The target is a DUF4325 domain-containing protein from Gammaproteobacteria.

Target sequence, possibly a single domain: MIKTITIVNDFSQSPYGRNEDDVTPEEYKNTGKAFRETLLAPALRDKSNDKVIVVLTGYNRYGRSFLDEAFGGLIRKDGFTYQELLKRLEYKHDTVKSIVNLISERLVKAAKDLGQLPDEDI

Starting nanobody, numbered sequentially along the chain: QVQLQESGGGSVQAGGSLRLSCVASGSTSNIIFMDWYRQAPGKQRELVAGIAINDHTYYGDFVKGRFTISRDNAKNTVYLQMDSLKPEDTAVYYCAAIRGELNRGRTEYWGHGTQVTVSS

The predicted pose of the binder on its target:
């Protein structure tokens, strides 16, 4: 099965901040931690989902902290491996490629920090 | 569709306690947040407490440890235990549910409210 999550439709029209330490209590529901823990990680834990697609289109001002917590946190905090995520996670933005590139960079960084990636091409 | 029913409101003297309940019914499977808000006459509605589907809790700054939110998933019920009540806690308390509906977007549902009155 393919599960699609569109952040601005399914989660928040104003995604912002890393976690509860960055925001007011009401704004917690906009954070990368809230997105990861309530929607993204559960969708990936459901093994009937062969692929989870995150659509970031509809918002252009995602912060690095939001994306790092939402995606890098999958490896650092939820126990996913980079190899599993390569097979099962897709993320896209129809107009701002730099958002997609930043997500990829944060996943690679988290994977290297946890020893999941070899030192390829070095 | 989600329906929310609040109960447990009433009148107490300052320093007293109340426990509010919010029962969710209908299409509850994709509720990702359940919140308590309050609104006093002439004031804006404000967050009291909330609980995420993974049991993470968050509290409005004015709560200062006096209130506790909890959930019983078997009963689709969220509770607000309110201790050390003050006259300024007098308000209508509303339950809210936020569904993350894939392909339909985020939807907010609200209960009708329950009155809490704290006399000095």
């Amino acid at each position: 099965m393919i599960k699609t999550i569109t952040i601005v439709n399914d989660f928040s029209q104003s995604p912002y901040g890393r976690n509860e330490d960055d925001v007011t209590p009401e704004e917690y529901k906009n954070t990368g931690k809230a997105f990861r823990e309530t929607l993204l990680a559960p969708a990936l834990r459901d093994k009937s989902n062969d692929k989870v697609i995150v659509v970031l289109t509809g918002y252009n001002r995602y912060g690095r902290s939001f994306l790092d917590e939402a995606f890098g946190g999958l490896i650092r905090k939820d126990g996913f491996t980079y190899q599993e995520l390569l097979k099962r996670l897709e993320y896209k933005h129809d107009t701002v490629k730099s958002i997609v590139n930043l997500i990829s960079e944060r996943l690679v960084k988290a994977a290297k920090d946890l020893g999941q990636l070899p030192d390829e091409d070095i | 569709q989600v329906q929310l029913q609040e109960s447990g409101g009433g009148s107490v003297q300052a320093g007293g306690s109340l426990r509010l309940s919010c029962v969710a019914s209908g299409s509850t499977s994709n509720i990702i947040f359940m919140d308590w808000y309050r609104q006093a006459p002439g004031k804006q509605r404000e967050l009291v407490a909330g609980i995420a589907i993974n049991d993470h809790t968050y509290y409005g700054d004015f709560v200062k440890g006096r209130f506790t939110i909890s959930r019983d998933n078997a009963k689709n019920t969220v509770y607000l235990q309110m201790d050390s009540l003050k006259p300024e806690d007098t308000a209508v308390y509303y339950c809210a549910a936020i569904r993350g509906e894939l392909n339909r977007g985020r939807t907010e549902y609200w209960g009708h409210g329950t009155q809490v009155t704290v006399s000095s």

All complexes here are computed models, and every binding outcome is a prediction drawn from them rather than a measurement.

F33E/G100K is predicted to impair binding severely. In the starting nanobody, Phe33 of CDR1 rests against target Lys29 and Thr38, while Gly100 of CDR3 only grazes target Asp10. The variant has no reliable docking position. Trading an aromatic ring for a charge may cost important packing, but the two substitutions cannot be judged separately.

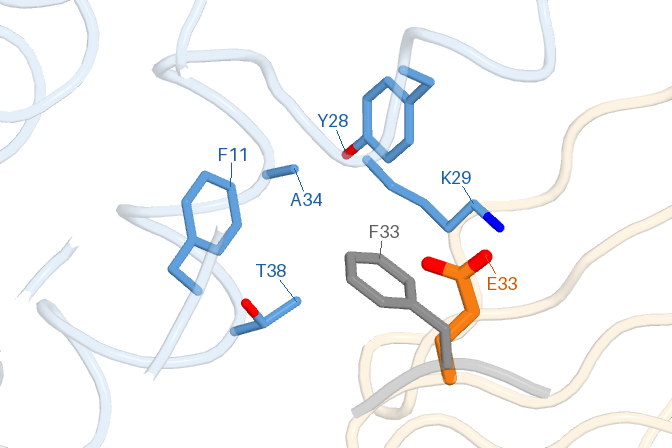
F33E overlaid on the earlier pose, with the old side chain gray, the new one orange, and target residues including Lys29 and Thr38 blue. Only one of the repeated predictions is pictured each time, with dashes for its possible hydrogen bonds; the description keeps to bonds found in a majority of the models.

A52N, in CDR2, is predicted to be deleterious. Binder Ala52 scarcely reaches target Thr38, whereas asparagine packs against it and hydrogen-bonds to target Tyr28 and Glu37. However, binder Asn54 shifts its bond from the Glu37 side chain to its backbone, and binder Tyr37 loses its bond to target Glu26. These disruptions may outweigh the gains.

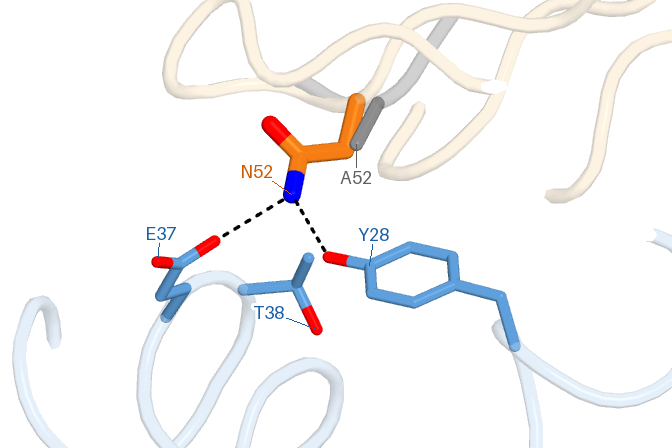
A52N beside target Tyr28, Glu37 and Thr38.

With Y58I, also in CDR2, binding is predicted to weaken greatly. Binder Tyr58 lies against target Tyr28 and Lys29, and the isoleucine design cannot be placed with confidence. A shorter, branched side chain probably cannot cover this surface as a flat ring does.

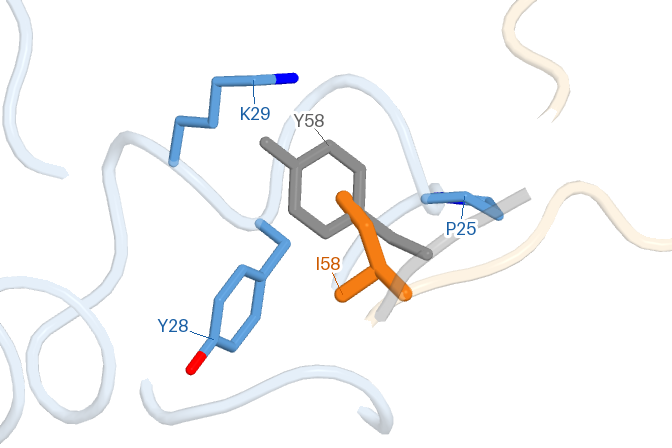
Y58I with target Pro25, Tyr28 and Lys29.

F33D/G105Y is predicted to destabilize the complex markedly. It removes the ring that meets target Lys29 and Thr38, and adds bulk where CDR3 Gly105 brushes target Asn9 and Asp10. No dependable pose emerges. An acid at binder position 33 is again suspect, though again it is not tested alone.

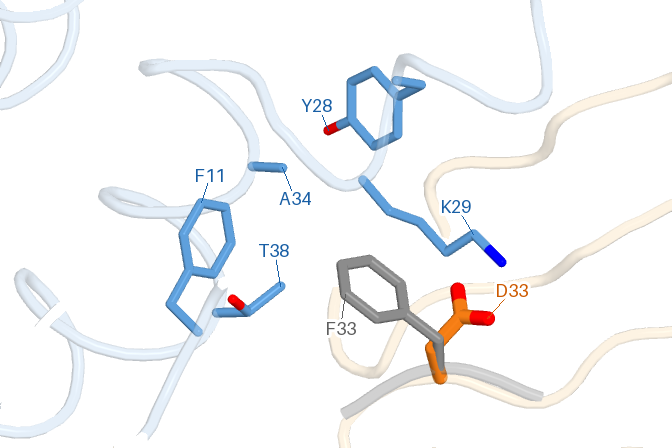
F33D overlaid on the earlier pose, among target Phe11, Tyr28, Lys29, Ala34 and Thr38.

Y58F is predicted to be neutral, and the starting design remains the incumbent. Phenylalanine keeps the packing against target Tyr28 and Lys29, suggesting that the ring matters more than the hydroxyl. Elsewhere, binder Phe33 gains contact with target Tyr28, while binder Tyr37 loses its bond to target Glu26 and binder Ile98 its packing against Lys29.

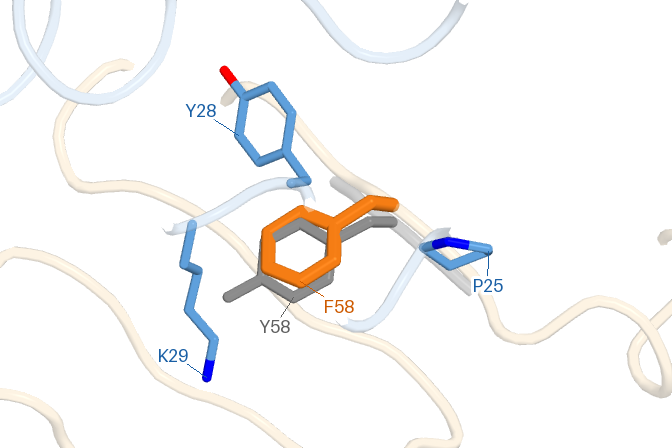
Y58F next to target Pro25, Tyr28 and Lys29.

For A52L/I98M, the prediction is much weaker binding. In the incumbent, Ala52 lightly touches target Thr38 and Ile98 of CDR3 leans on target Lys29. The variant finds no convincing fit. Crowding by leucine or poorer packing by methionine could be responsible.

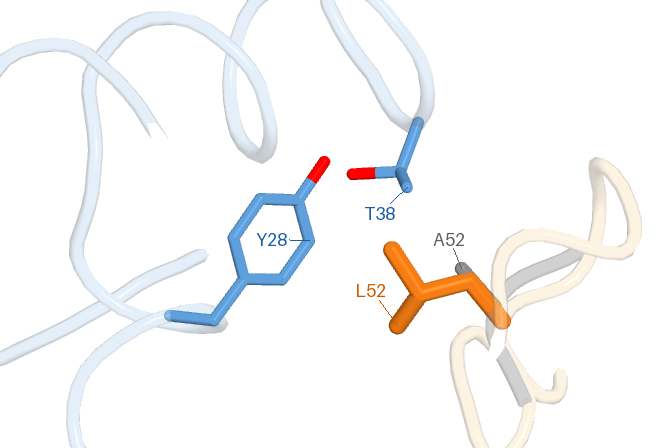
A52L near target Tyr28 and Thr38.

L102I, in CDR3, is predicted to improve binding and becomes the incumbent. Leucine contacts Lys3 and Ile5 on a target strand; isoleucine keeps both and also reaches Thr4. Branching closer to the backbone may fit this strand better while preserving hydrophobic character.

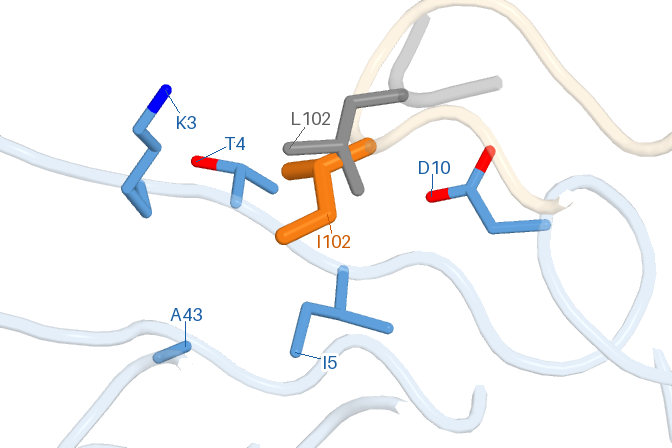
L102I with target Lys3, Thr4, Ile5, Asp10 and Ala43.

R106Y is predicted to be strongly deleterious. In the incumbent's CDR3, Arg106 pairs backbone to backbone with target Asn9, packs against target Asp10 and Phe11, and hydrogen-bonds to the Phe11 backbone. Tyrosine keeps the pairing but settles against target Asn9 and Gln13 instead. Binder Ile32 and Ile102 also lose their packing with target Thr38 and Thr4, respectively. Arginine's reach and hydrogen-bond donors appear hard to replace with a ring.

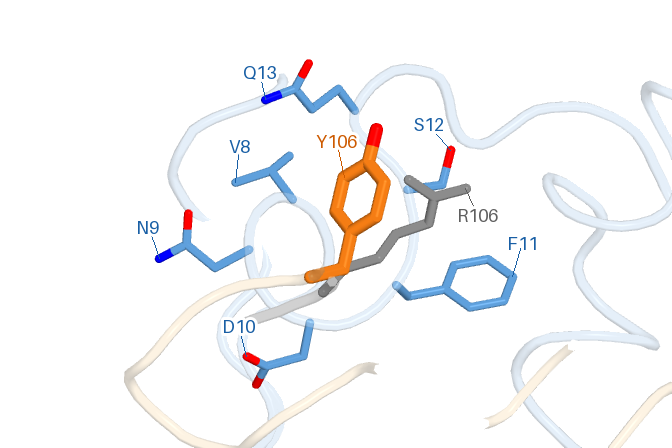
R106Y along the target segment from Val8 to Gln13.

Y58I, now on the L102I background, is predicted to impair binding sharply. Isoleucine contacts target Tyr28 but no longer Lys29, and binder Phe33 exchanges target Ala34 for Tyr28. This supports the idea that position 58 needs a ring to span Tyr28 and Lys29 on the target.

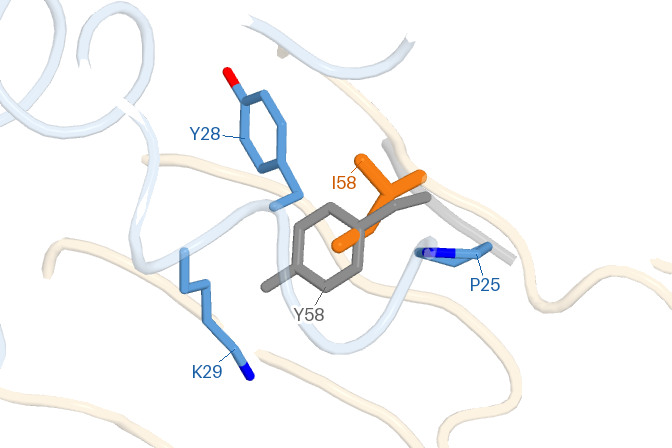
Y58I in the L102I background, with target Pro25, Tyr28 and Lys29.

Together, Y58D/R106G are predicted to destabilize the complex severely. They remove both the ring against target Tyr28 and Lys29 and the long side chain against target Asp10 and Phe11. The resulting pose is too uncertain to interpret, and either loss could contribute.

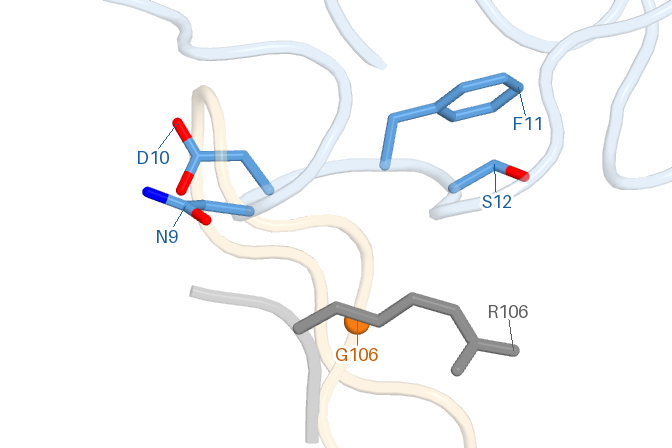
R106G overlaid on the earlier pose, beside target Asn9, Asp10, Phe11 and Ser12.

Y58F/N103V is predicted to weaken binding greatly. Binder Phe58 preserves the ring contacts. In CDR3, Asn103 packs against target Thr4 and bonds through its backbone to target Asp10, whereas valine merely skims Asp10. Binder Ile102 loses target Thr4 and Ile5, and binder Phe33 loses target Ala34. Since Y58F alone is neutral in the starting design, valine is the likelier cause, perhaps by displacing the loop.

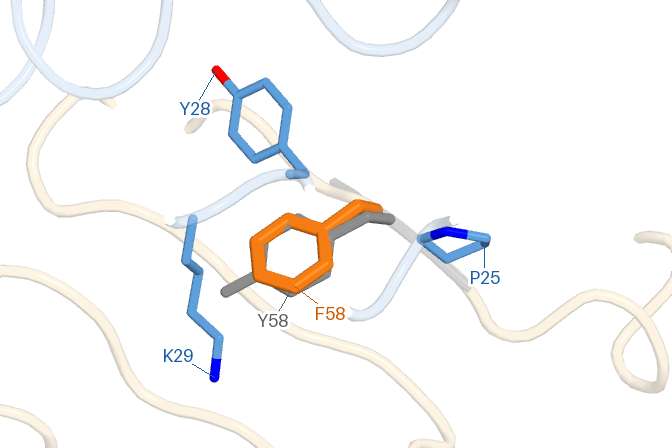
Y58F in the Y58F/N103V design, with target Pro25, Tyr28 and Lys29.

A large impairment of binding is predicted for R104N/R106Y. Binder Arg104 makes only marginal contact with target Asp10, while binder Arg106 engages target Asn9 through Phe11. The variant cannot be docked reliably. R106Y alone carries a large penalty and could account for this, leaving the effect of R104N unknown.

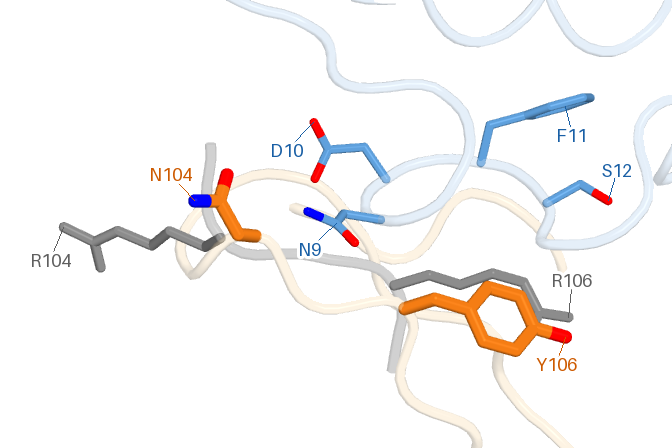
R104N/R106Y near target Asn9, Asp10, Phe11 and Ser12.

I53V/N103Q is predicted to be beneficial, and both substitutions join the incumbent. The smaller Val53 in CDR2 still rests on target Thr38. The longer binder Gln103 retains the packing against target Thr4 and the backbone bond to target Asp10, while binder Ile102 loses contact with Thr4. These contacts do not explain the gain, and neither substitution can be credited alone.

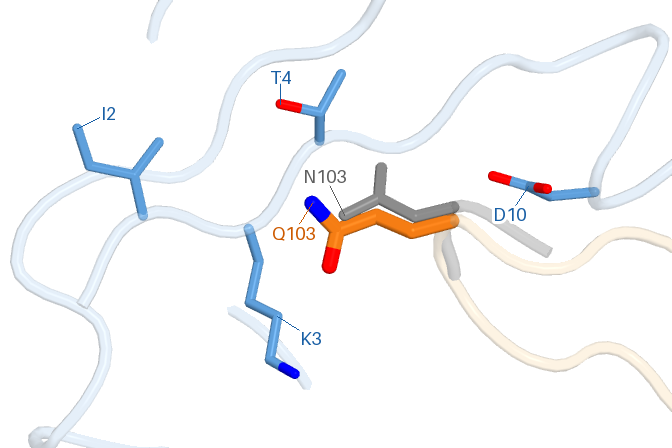
N103Q beside target Ile2, Lys3, Thr4 and Asp10.

E101I, in CDR3, is predicted to weaken binding and is not kept. Both side chains make only glancing contact with target Asp10, but binder Phe33 loses packing against target Phe11. The effect may be indirect, through the shape of the loop.

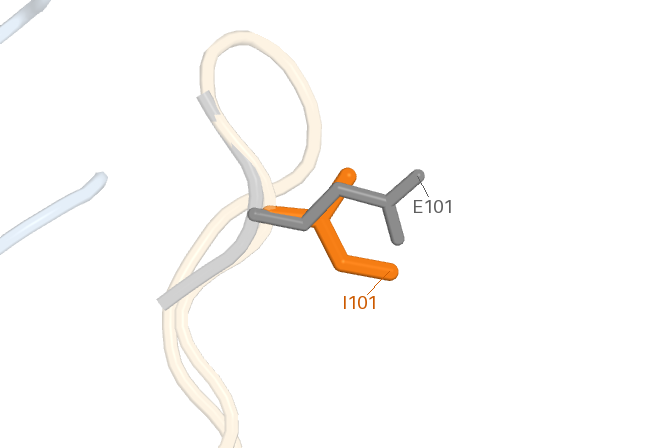
E101I, with no target residue close enough to be drawn.

G100S/Q103E is predicted to stabilize the complex and is carried forward. Where binder Gly100 only brushes target Asp10 and Leu39, serine hydrogen-bonds to the Asp10 backbone. Binder Glu103 keeps glutamine's contacts and adds a hydrogen bond to the backbone of target Thr4. These bonds plausibly anchor CDR3, though their separate contributions are unresolved.

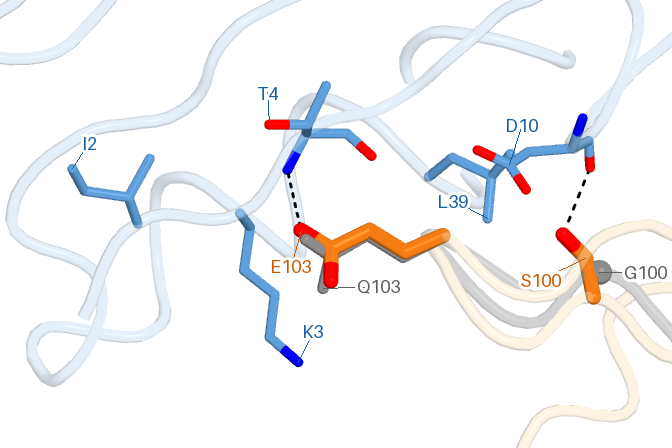
G100S/Q103E with target Ile2, Lys3, Thr4, Asp10 and Leu39.

The best design overall carries I53V/G100S/L102I/N103E and is predicted to bind far better than the starting nanobody.

Final sequence: QVQLQESGGGSVQAGGSLRLSCVASGSTSNIIFMDWYRQAPGKQRELVAGIAVNDHTYYGDFVKGRFTISRDNAKNTVYLQMDSLKPEDTAVYYCAAIRSEIERGRTEYWGHGTQVTVSS

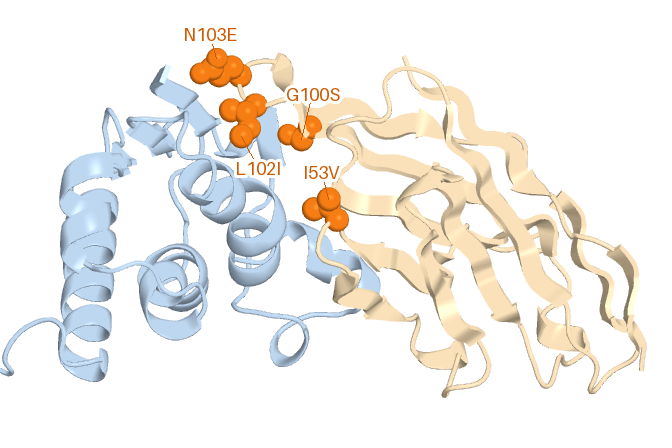
The final complex, with the target pale blue, the binder pale orange, and side chains that differ from the start as orange spheres.

Against the target's helices, the predictions favor aromatic and hydrophobic packing: binder Phe33 on target Lys29, Ala34 and Thr38, tyrosine or phenylalanine at binder position 58 across target Tyr28 and Lys29, and binder Ile32 and Val53 on target Thr38. Target Lys29 also takes a salt bridge from binder Asp35 and a hydrogen bond from binder Tyr37, although neither position is varied here.

In CDR3, they favor Ile102 against target Lys3 and Ile5, the polar pair Ser100 and Glu103 bonding to the target backbone, and Arg106 along target Asn9 to Phe11. They disfavor asparagine at binder position 52, isoleucine at 58 or 101, and tyrosine at 106. Acids at 33 and valine at 103 also look unfavorable, though that evidence comes only from paired substitutions.